Mutating a minibinder against a DUF424 domain-containing protein

The target was a DUF424 domain-containing protein from Methanosarcinaceae.

Target sequence: MYLKIYKNGGHVLVAACDKEVLGKALKHGNSVVEINEAFYGEELASEEELQKALEEATTANLFGEKTIKCAIKCGLIDPDSVIVIDCVPHAQAFRV

Starting binder sequence: GWITVNKDNAEEAIEQYKEIAEEMGDPELFAKALAKIEKALEEDPGYTTYQVTQGFDKALFEQQ

Backbone model:
């Protein structure tokens, strides 16, 4: 999985995606959604590294089946709220 | 606890981004992101909740 961590003003965003989806341009209606390499990261991380990052996160932005399943196991993602964009699962969440 | 963004809570998600921008001390960053998203909604009826929230993530966090 790819992983990039952003910290600003006491907030921690974890941006992560499956290895195979990074850089893809996904079709959604009349729009294109890009899984941007600069935003989701260029460095590979293990499932354990993602789990540790999610423990510290206040927001998460995730693409891909493996990445989403990991976040569901961590309790961040409601599986009923996952959307599918051009056959790629996507979810975003906030700590409250 | 956690809230997963969906079509039913998109307005709540936008309020969370507003609060984050205020806590960062840059409420103008939220306003710029919101204006860009509103323009996209006018130009593309297929524009969705994920595009709204991804736009805010980029606007608030990529400026580091």
């Amino acid at each position: 999985m790819y992983l990039k961590i952003y910290k600003n003003g006491g907030h921690v965003l974890v941006a992560a995606c499956d290895k195979e989806v990074l850089g893809k341009a996904l079709k959604h209606g009349n729009s294109v959604v890009e899984i941007n390499e600069a935003f989701y990261g260029e460095e590979l991380a293990s499932e354990e590294e993602l789990q540790k990052a999610l423990e510290e996160a206040t927001t998460a932005n995730l693409f891909g089946e493996k990445t989403i399943k990991c976040a569901i196991k961590c309790g961040l993602i409601d599986p009923d709220s996952v959307i599918v964009i051009d056959c790629v699962p996507h979810a975003q969440a906030f700590r409250v | 606890g956690w809230i997963t963004v969906n079509k039913d809570n998109a307005e709540e998600a936008i309020e969370q981004y507003k609060e984050i921008a205020e806590e960062m001390g840059d409420p103008e960053l939220f306003a710029k992101a919101l204006a860009k998203i509103e323009k996209a909604l006018e130009e593309d009826p297929g524009y969705t909740t994920y595009q709204v929230t991804q736009g805010f993530d980029k606007a608030l966090f990529e400026q580091q």

All structures and binding outcomes here were predicted from models of the interface, not measured.

Round 1 combined Y17I and E23Y in the binder's first helix with Q51R in its third. Tyr17 had rested on target Phe94, Glu23 had hydrogen-bonded to target His11, and Gln51 had touched target Val33. Predicted binding was far weaker, and the starting design remained the current lead. No reliable bound arrangement emerged, so the loss could not be traced to any one mutation.

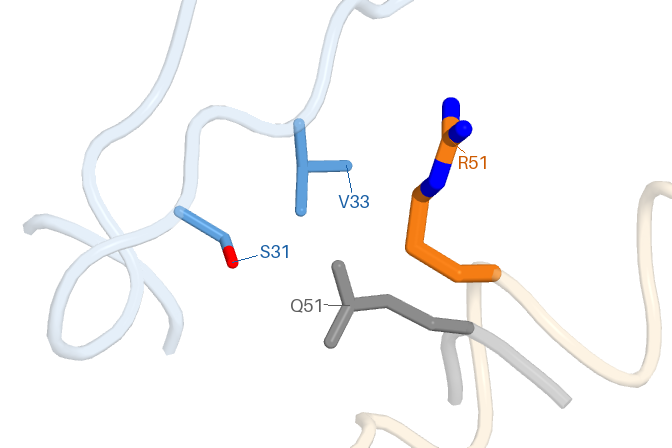
Binder mutation Q51R near target Ser31 and Val33, with the old side chain gray, the new one orange and target residues blue. Here and below, any dashes link polar atoms that lie close in one sampled model; the text follows the consensus of the predictions, so the two can differ.

Round 2 tried Q51E alone, putting an acid where the amide had met target Val33. Expected affinity was about the same, and the mutation was not kept. Glu51 only grazed target Ser31, suggesting that the original contact contributed little.

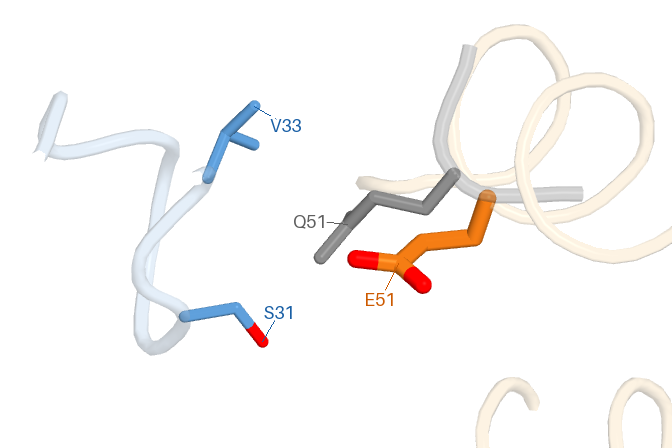
Q51E beside target Ser31 and Val33.

Round 3 made I3L in the binder's first strand, where Ile3 paired its backbone with target Phe94 and leaned on target Val96. The variant outperformed the start in silico and became the current lead. Leu3 kept both interactions and also packed against Phe94, as did binder Ile20. Moving the side-chain branch outward probably improved the fit to this hydrophobic patch.

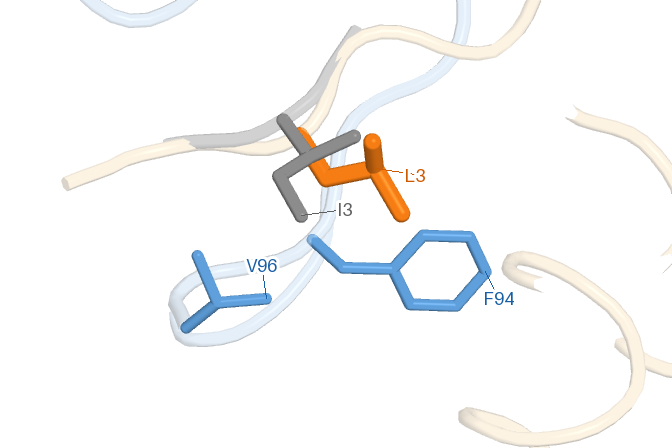
I3L with target Phe94 and Val96.

Round 4 paired T4Q with Q16L. In the strand, Thr4 had hydrogen-bonded to the backbone of target Leu76 and Asp78, while Gln16 in the first helix lay against target Phe94. Predicted binding was essentially unchanged, and neither mutation was retained. Gln4 reproduced the threonine's contacts and Leu16 also reached target Val96, but binder Asn6 lost its hold on target Ser81, perhaps offsetting the added packing.

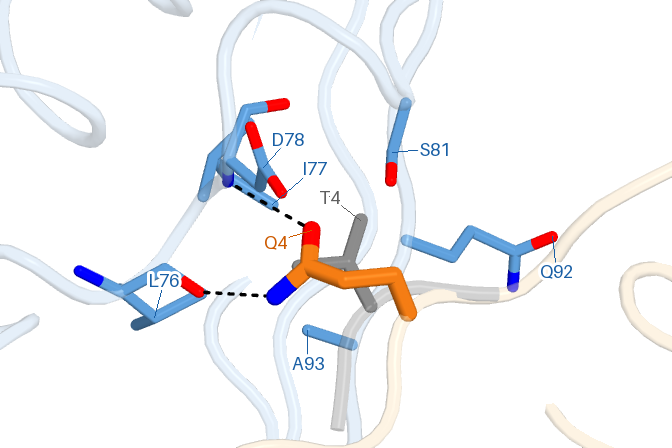
T4Q among target Leu76, Ile77, Asp78 and Ser81.

Round 5 introduced Y17L and E23S, changing first-helix residues that contacted target Phe94 and His11, respectively. The pair was expected to reduce affinity and was dropped. Leu17 still met Phe94, but Ser23 scarcely reached His11 and made no hydrogen bond to it. Either the missing aromatic ring or the missing bond could have been responsible.

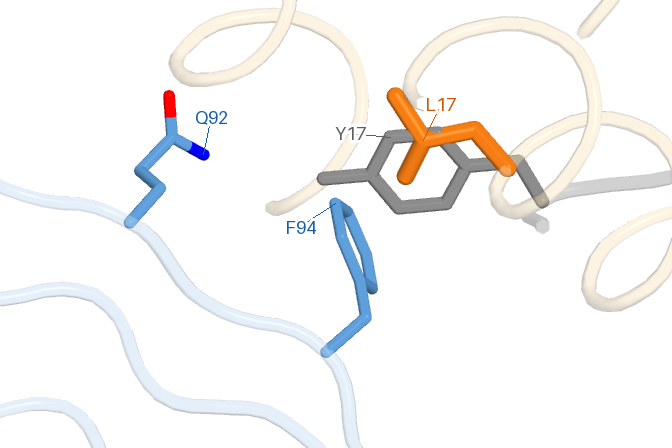
Y17L near target Gln92 and Phe94.

Round 6 brought W2Q, T4V and I20T. The strand's Trp2 had spread across target Ala57, Thr58, Leu76 and Ala93 through Arg95. Thr4 had bonded to the target backbone, and Ile20 in the first helix had touched target His11 and Phe94. The result was a predicted loss, so the current lead stood. Gln2 made only glancing contacts, Val4 had no hydroxyl for the hydrogen bonds, and Thr20 no longer reached Phe94. Each was a plausible cost, though none was tested alone.

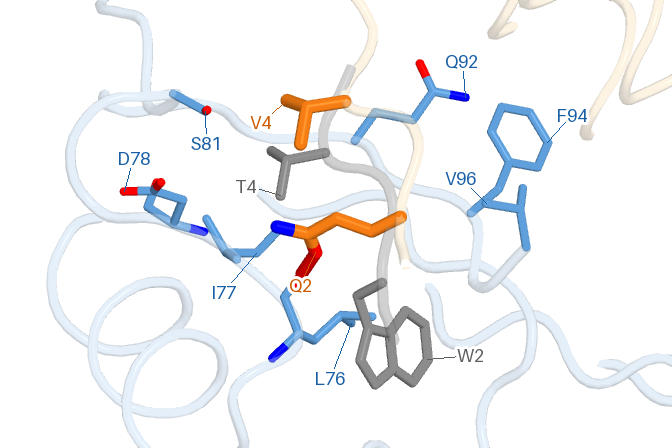
W2Q and T4V with target Leu76, Asp78, Ser81, Phe94 and Val96.

Round 7 combined T4Q with D8M and T53A. Thr4 held the backbone of target Leu76 and Asp78, Asp8 sat in a binder loop without a steady partner, and Thr53 in the third helix hydrogen-bonded to target Gln92. Predicted binding was stronger, and all three joined the current lead. Gln4 kept the backbone bonds and added one to target Ser81, Met8 settled onto target Phe94, and Ala53 gave up the Gln92 bond. Since T4Q had brought no gain alongside Q16L, the methionine's hydrophobic contact was an attractive explanation, but it was not isolated.

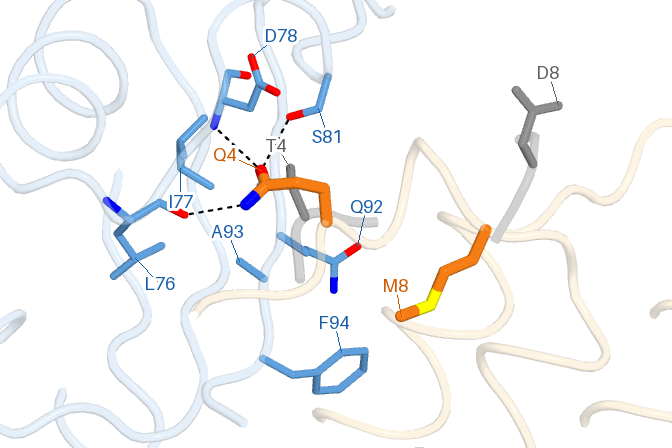
T4Q and D8M with target Leu76, Asp78, Ser81 and Phe94.

Round 8 tested G1Y and K7R. Gly1 paired its backbone with target Val96, and the binder's loop residue Lys7 formed salt bridges with target Asp78 and Asp80. This design underperformed in silico and was set aside. Tyr1 kept the pairing and added packing on Val96, whereas Arg7 held Asp78 but lost Asp80. Lysine may have fitted this acidic patch better, although a penalty from the bulky tyrosine could not be excluded.

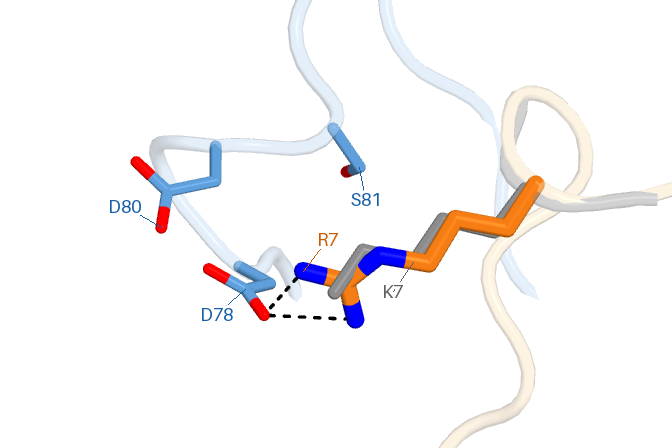
K7R facing target Asp78, Asp80 and Ser81.

Round 9 made L3A and M24R. Leu3 lay along target Phe94 and Val96, and Met24 in the first helix touched target Asn8 and His11. Expected affinity fell, and both mutations were discarded. Ala3 preserved the backbone pairing and the Val96 contact, while Arg24 retained only Asn8. The likely cost was less buried hydrophobic surface at one or both sites.

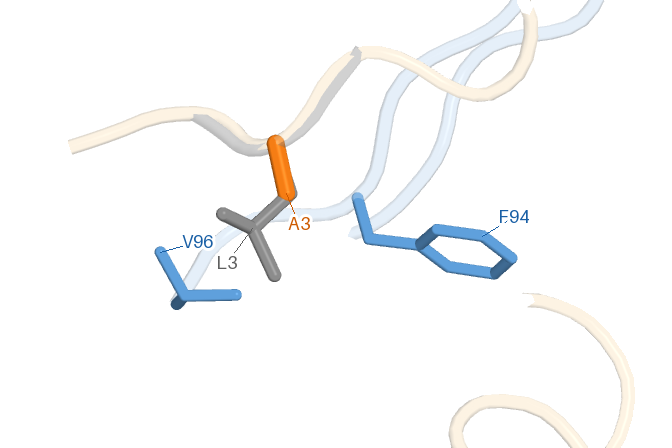
L3A against target Phe94 and Val96.

Round 10 replaced two glycines through G1S and G46E. Gly1 was paired with target Val96, and Gly46, in a binder loop, just brushed target His28. A predicted gain made this the current lead. Ser1 kept the same pairing, the backbone of Glu46 hydrogen-bonded to His28, and binder Gln51 came against that histidine too. Neither new side chain made an evident contact, so reduced backbone flexibility may have helped.

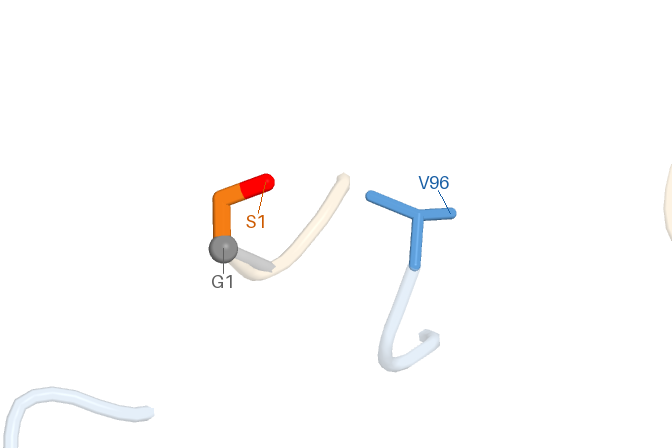
G1S next to target Val96.

Round 11 altered the third helix with Y50N and Q54H. Tyr50 had contacted target His28, Val33, Ile83, Ile85 and His90, and Gln54 had hydrogen-bonded to target Tyr40, Asn61 and Gln92. The prediction hardly moved, leaving the current lead in place. Asn50 kept a bond to His28 but covered less surface, while His54 kept the Asn61 bond and nestled against target Val33, Phe39 and Tyr40. Packing gained at one site may have balanced losses at the other.

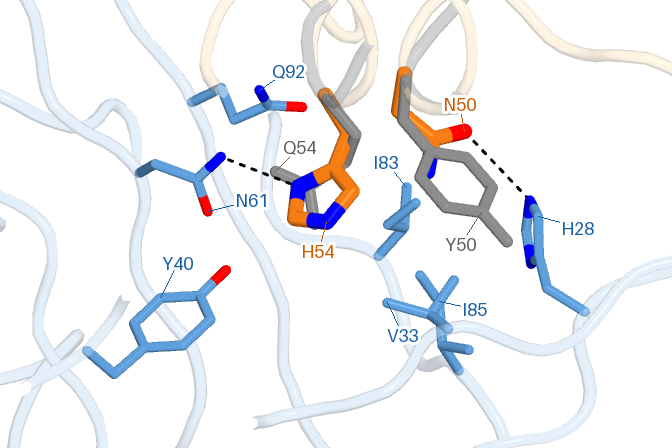
Y50N and Q54H among target His28, Val33, Tyr40, Asn61 and Ile83.

Round 12 tried E62L late in the third helix, where Glu62 rested on target Phe39. Modelled affinity stayed level, and the mutation was not adopted. Leu62 touched target Tyr6 as well as Phe39, so extra hydrophobic contact here apparently offered little.

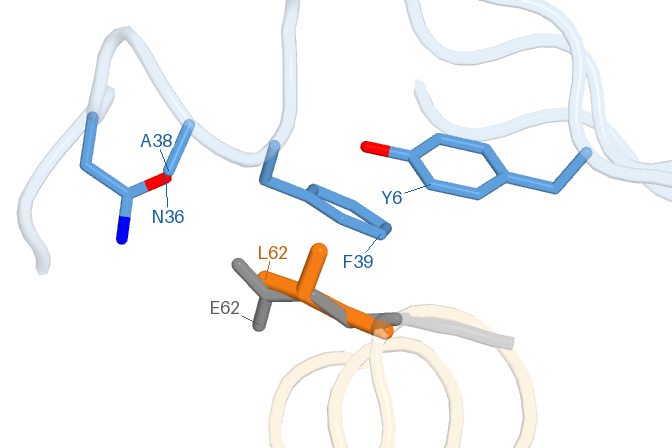
E62L near target Tyr6, Asn36, Ala38 and Phe39.

Round 13 introduced V5W and Q54Y. Val5, just past the binder's strand, paired its backbone with target Gln92 and touched target Phe94, while Gln54 bonded to target Tyr40, Asn61 and Gln92. The predicted loss was large, and neither was kept. Trp5 retained the valine's contacts, but Tyr54 traded the hydrogen bonds for contact with target Phe39. Losing that polar network probably hurt, and the two large rings may also have crowded the interface.

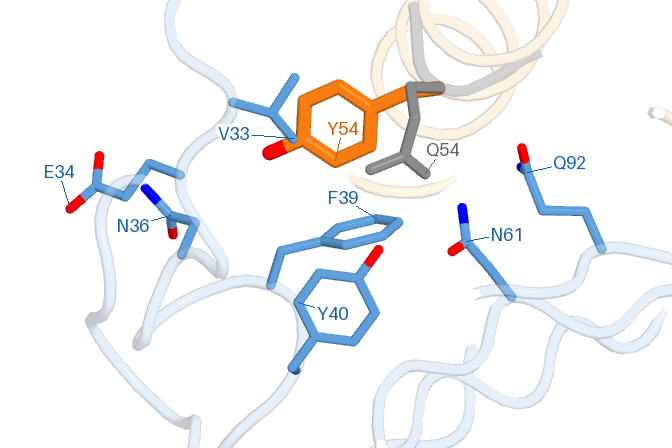
Q54Y with target Phe39, Tyr40, Asn61 and Gln92.

Round 14 combined K7N with F61L. Lys7 had a salt bridge to target Asp78, and Phe61 in the third helix sat among target Tyr6, Asn8, His11 and Leu13. Predicted binding was much weaker, so the current lead was unchanged. The binder shifted on the target, with Asn7 unable to form the salt bridge and Leu61 no longer touching His11. Loosening two separate anchors could have allowed that movement.

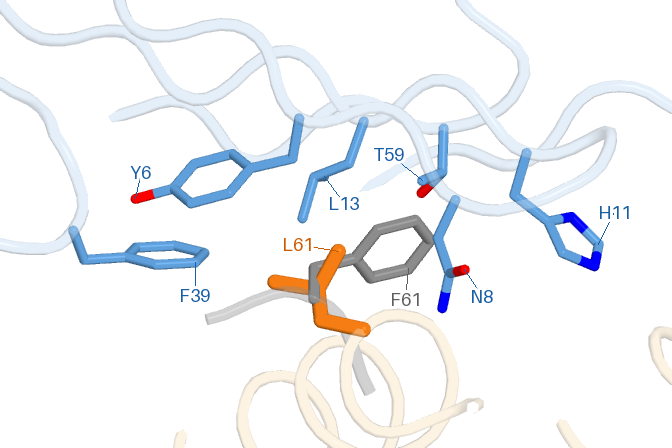
F61L among target Tyr6, Asn8, His11 and Leu13.

Round 15 made Y17Q alone, replacing the first-helix ring that lay on target Phe94. It was expected to reduce affinity sharply and was rejected. Gln17 still touched Phe94, although binder Glu46 and Gln51 lost contact with target His28. The local contacts did not explain so large an effect, but the aromatic ring may have supported both the Phe94 patch and the binder's own fold. That would also fit the losses in designs carrying isoleucine or leucine here.

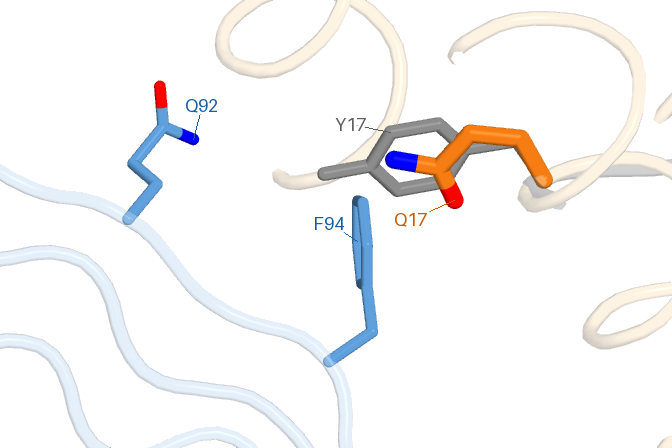
Y17Q beside target Gln92 and Phe94.

Round 16 introduced E23D and Q51D. Glu23 hydrogen-bonded to target His11, while Gln51 by then touched target His28 and bonded to target Ser31. Together they were expected to enhance affinity, and both entered the current lead. Asp23 preserved the His11 bond, Asp51 bonded to His28, and binder Asp44 gained a bond to target Asn30, although binder Glu46 and Tyr50 lost theirs to His28. Short acids may have suited the two histidines. Given the neutral result for Q51E, charge at binder position 51 seemed an insufficient explanation by itself.

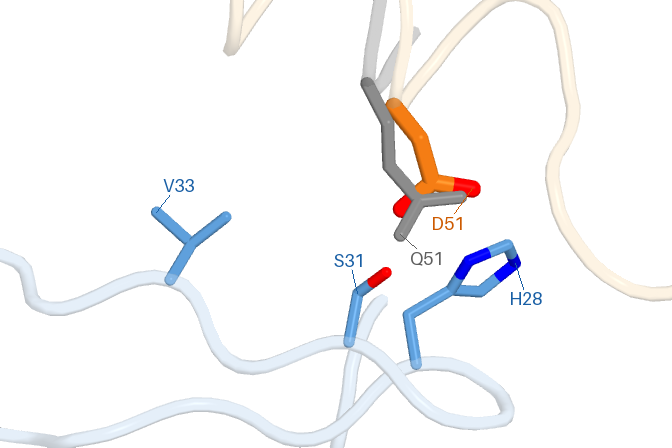
Q51D with target His28, Ser31 and Val33.

Round 17 paired N6S with K7R in the loop after the strand. Asn6 had bonded to the backbone of target Ser81 and touched target Ile83, and Lys7 had bridged to target Asp78. The variant underperformed by a wide margin in silico and was not carried forward. Ser6 gained bonds to target Gln92, but Arg7 made no salt bridge, and binder Val5, Met8 and Gln16 all left target Phe94. A rearranged loop may have disturbed the neighboring hydrophobic cluster.

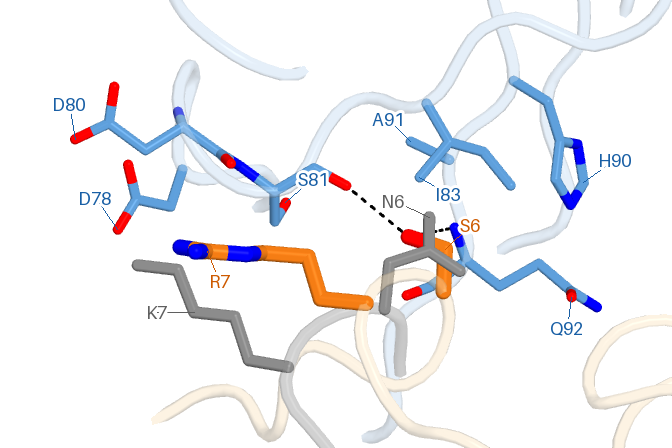
N6S and K7R near target Asp78, Ser81, Ile83 and Gln92.

The best design was the one from round 16, with far stronger predicted binding than the start and a confidently modelled interface. It carried G1S, I3L, T4Q, D8M, E23D, G46E, Q51D and T53A.

Final binder sequence: SWLQVNKMNAEEAIEQYKEIAEDMGDPELFAKALAKIEKALEEDPEYTTYDVAQGFDKALFEQQ

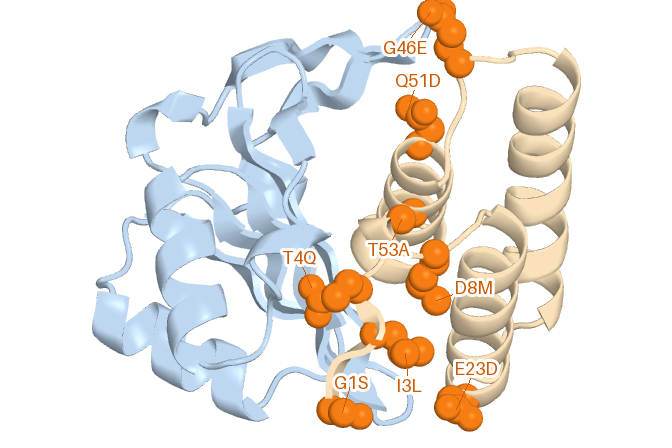
The whole final complex, with the target pale blue, the binder pale orange and side chains that differ from the start as orange spheres.

Overall, the predictions favored a binder whose backbone at positions 1, 3 and 5 paired with target Val96, Phe94 and Gln92. Around that pairing they favored a broad aromatic at binder position 2, leucine at 3, and hydrophobic cover for target Phe94 from binder Val5, Met8, Tyr17 and Ile20. Leu3 and Tyr17 had the clearest support, because single mutations isolated their effects. Farther along, binder Phe61 supplied a ring against target Tyr6, His11 and Leu13.

The favored polar groups, inferred mostly from combined mutations, were a hydrogen-bonding side chain at binder position 4, asparagine at 6, lysine at 7 for target Asp78, short acids at 23 and 51 for target His11 and His28, and a residue at 54 able to bond to target Asn61. Binder position 62 tolerated leucine without benefit. The predictions argued against removing the ring at 17 and, less directly, against replacing Lys7, shrinking the hydrophobic anchors, or placing large aromatics at both 5 and 54.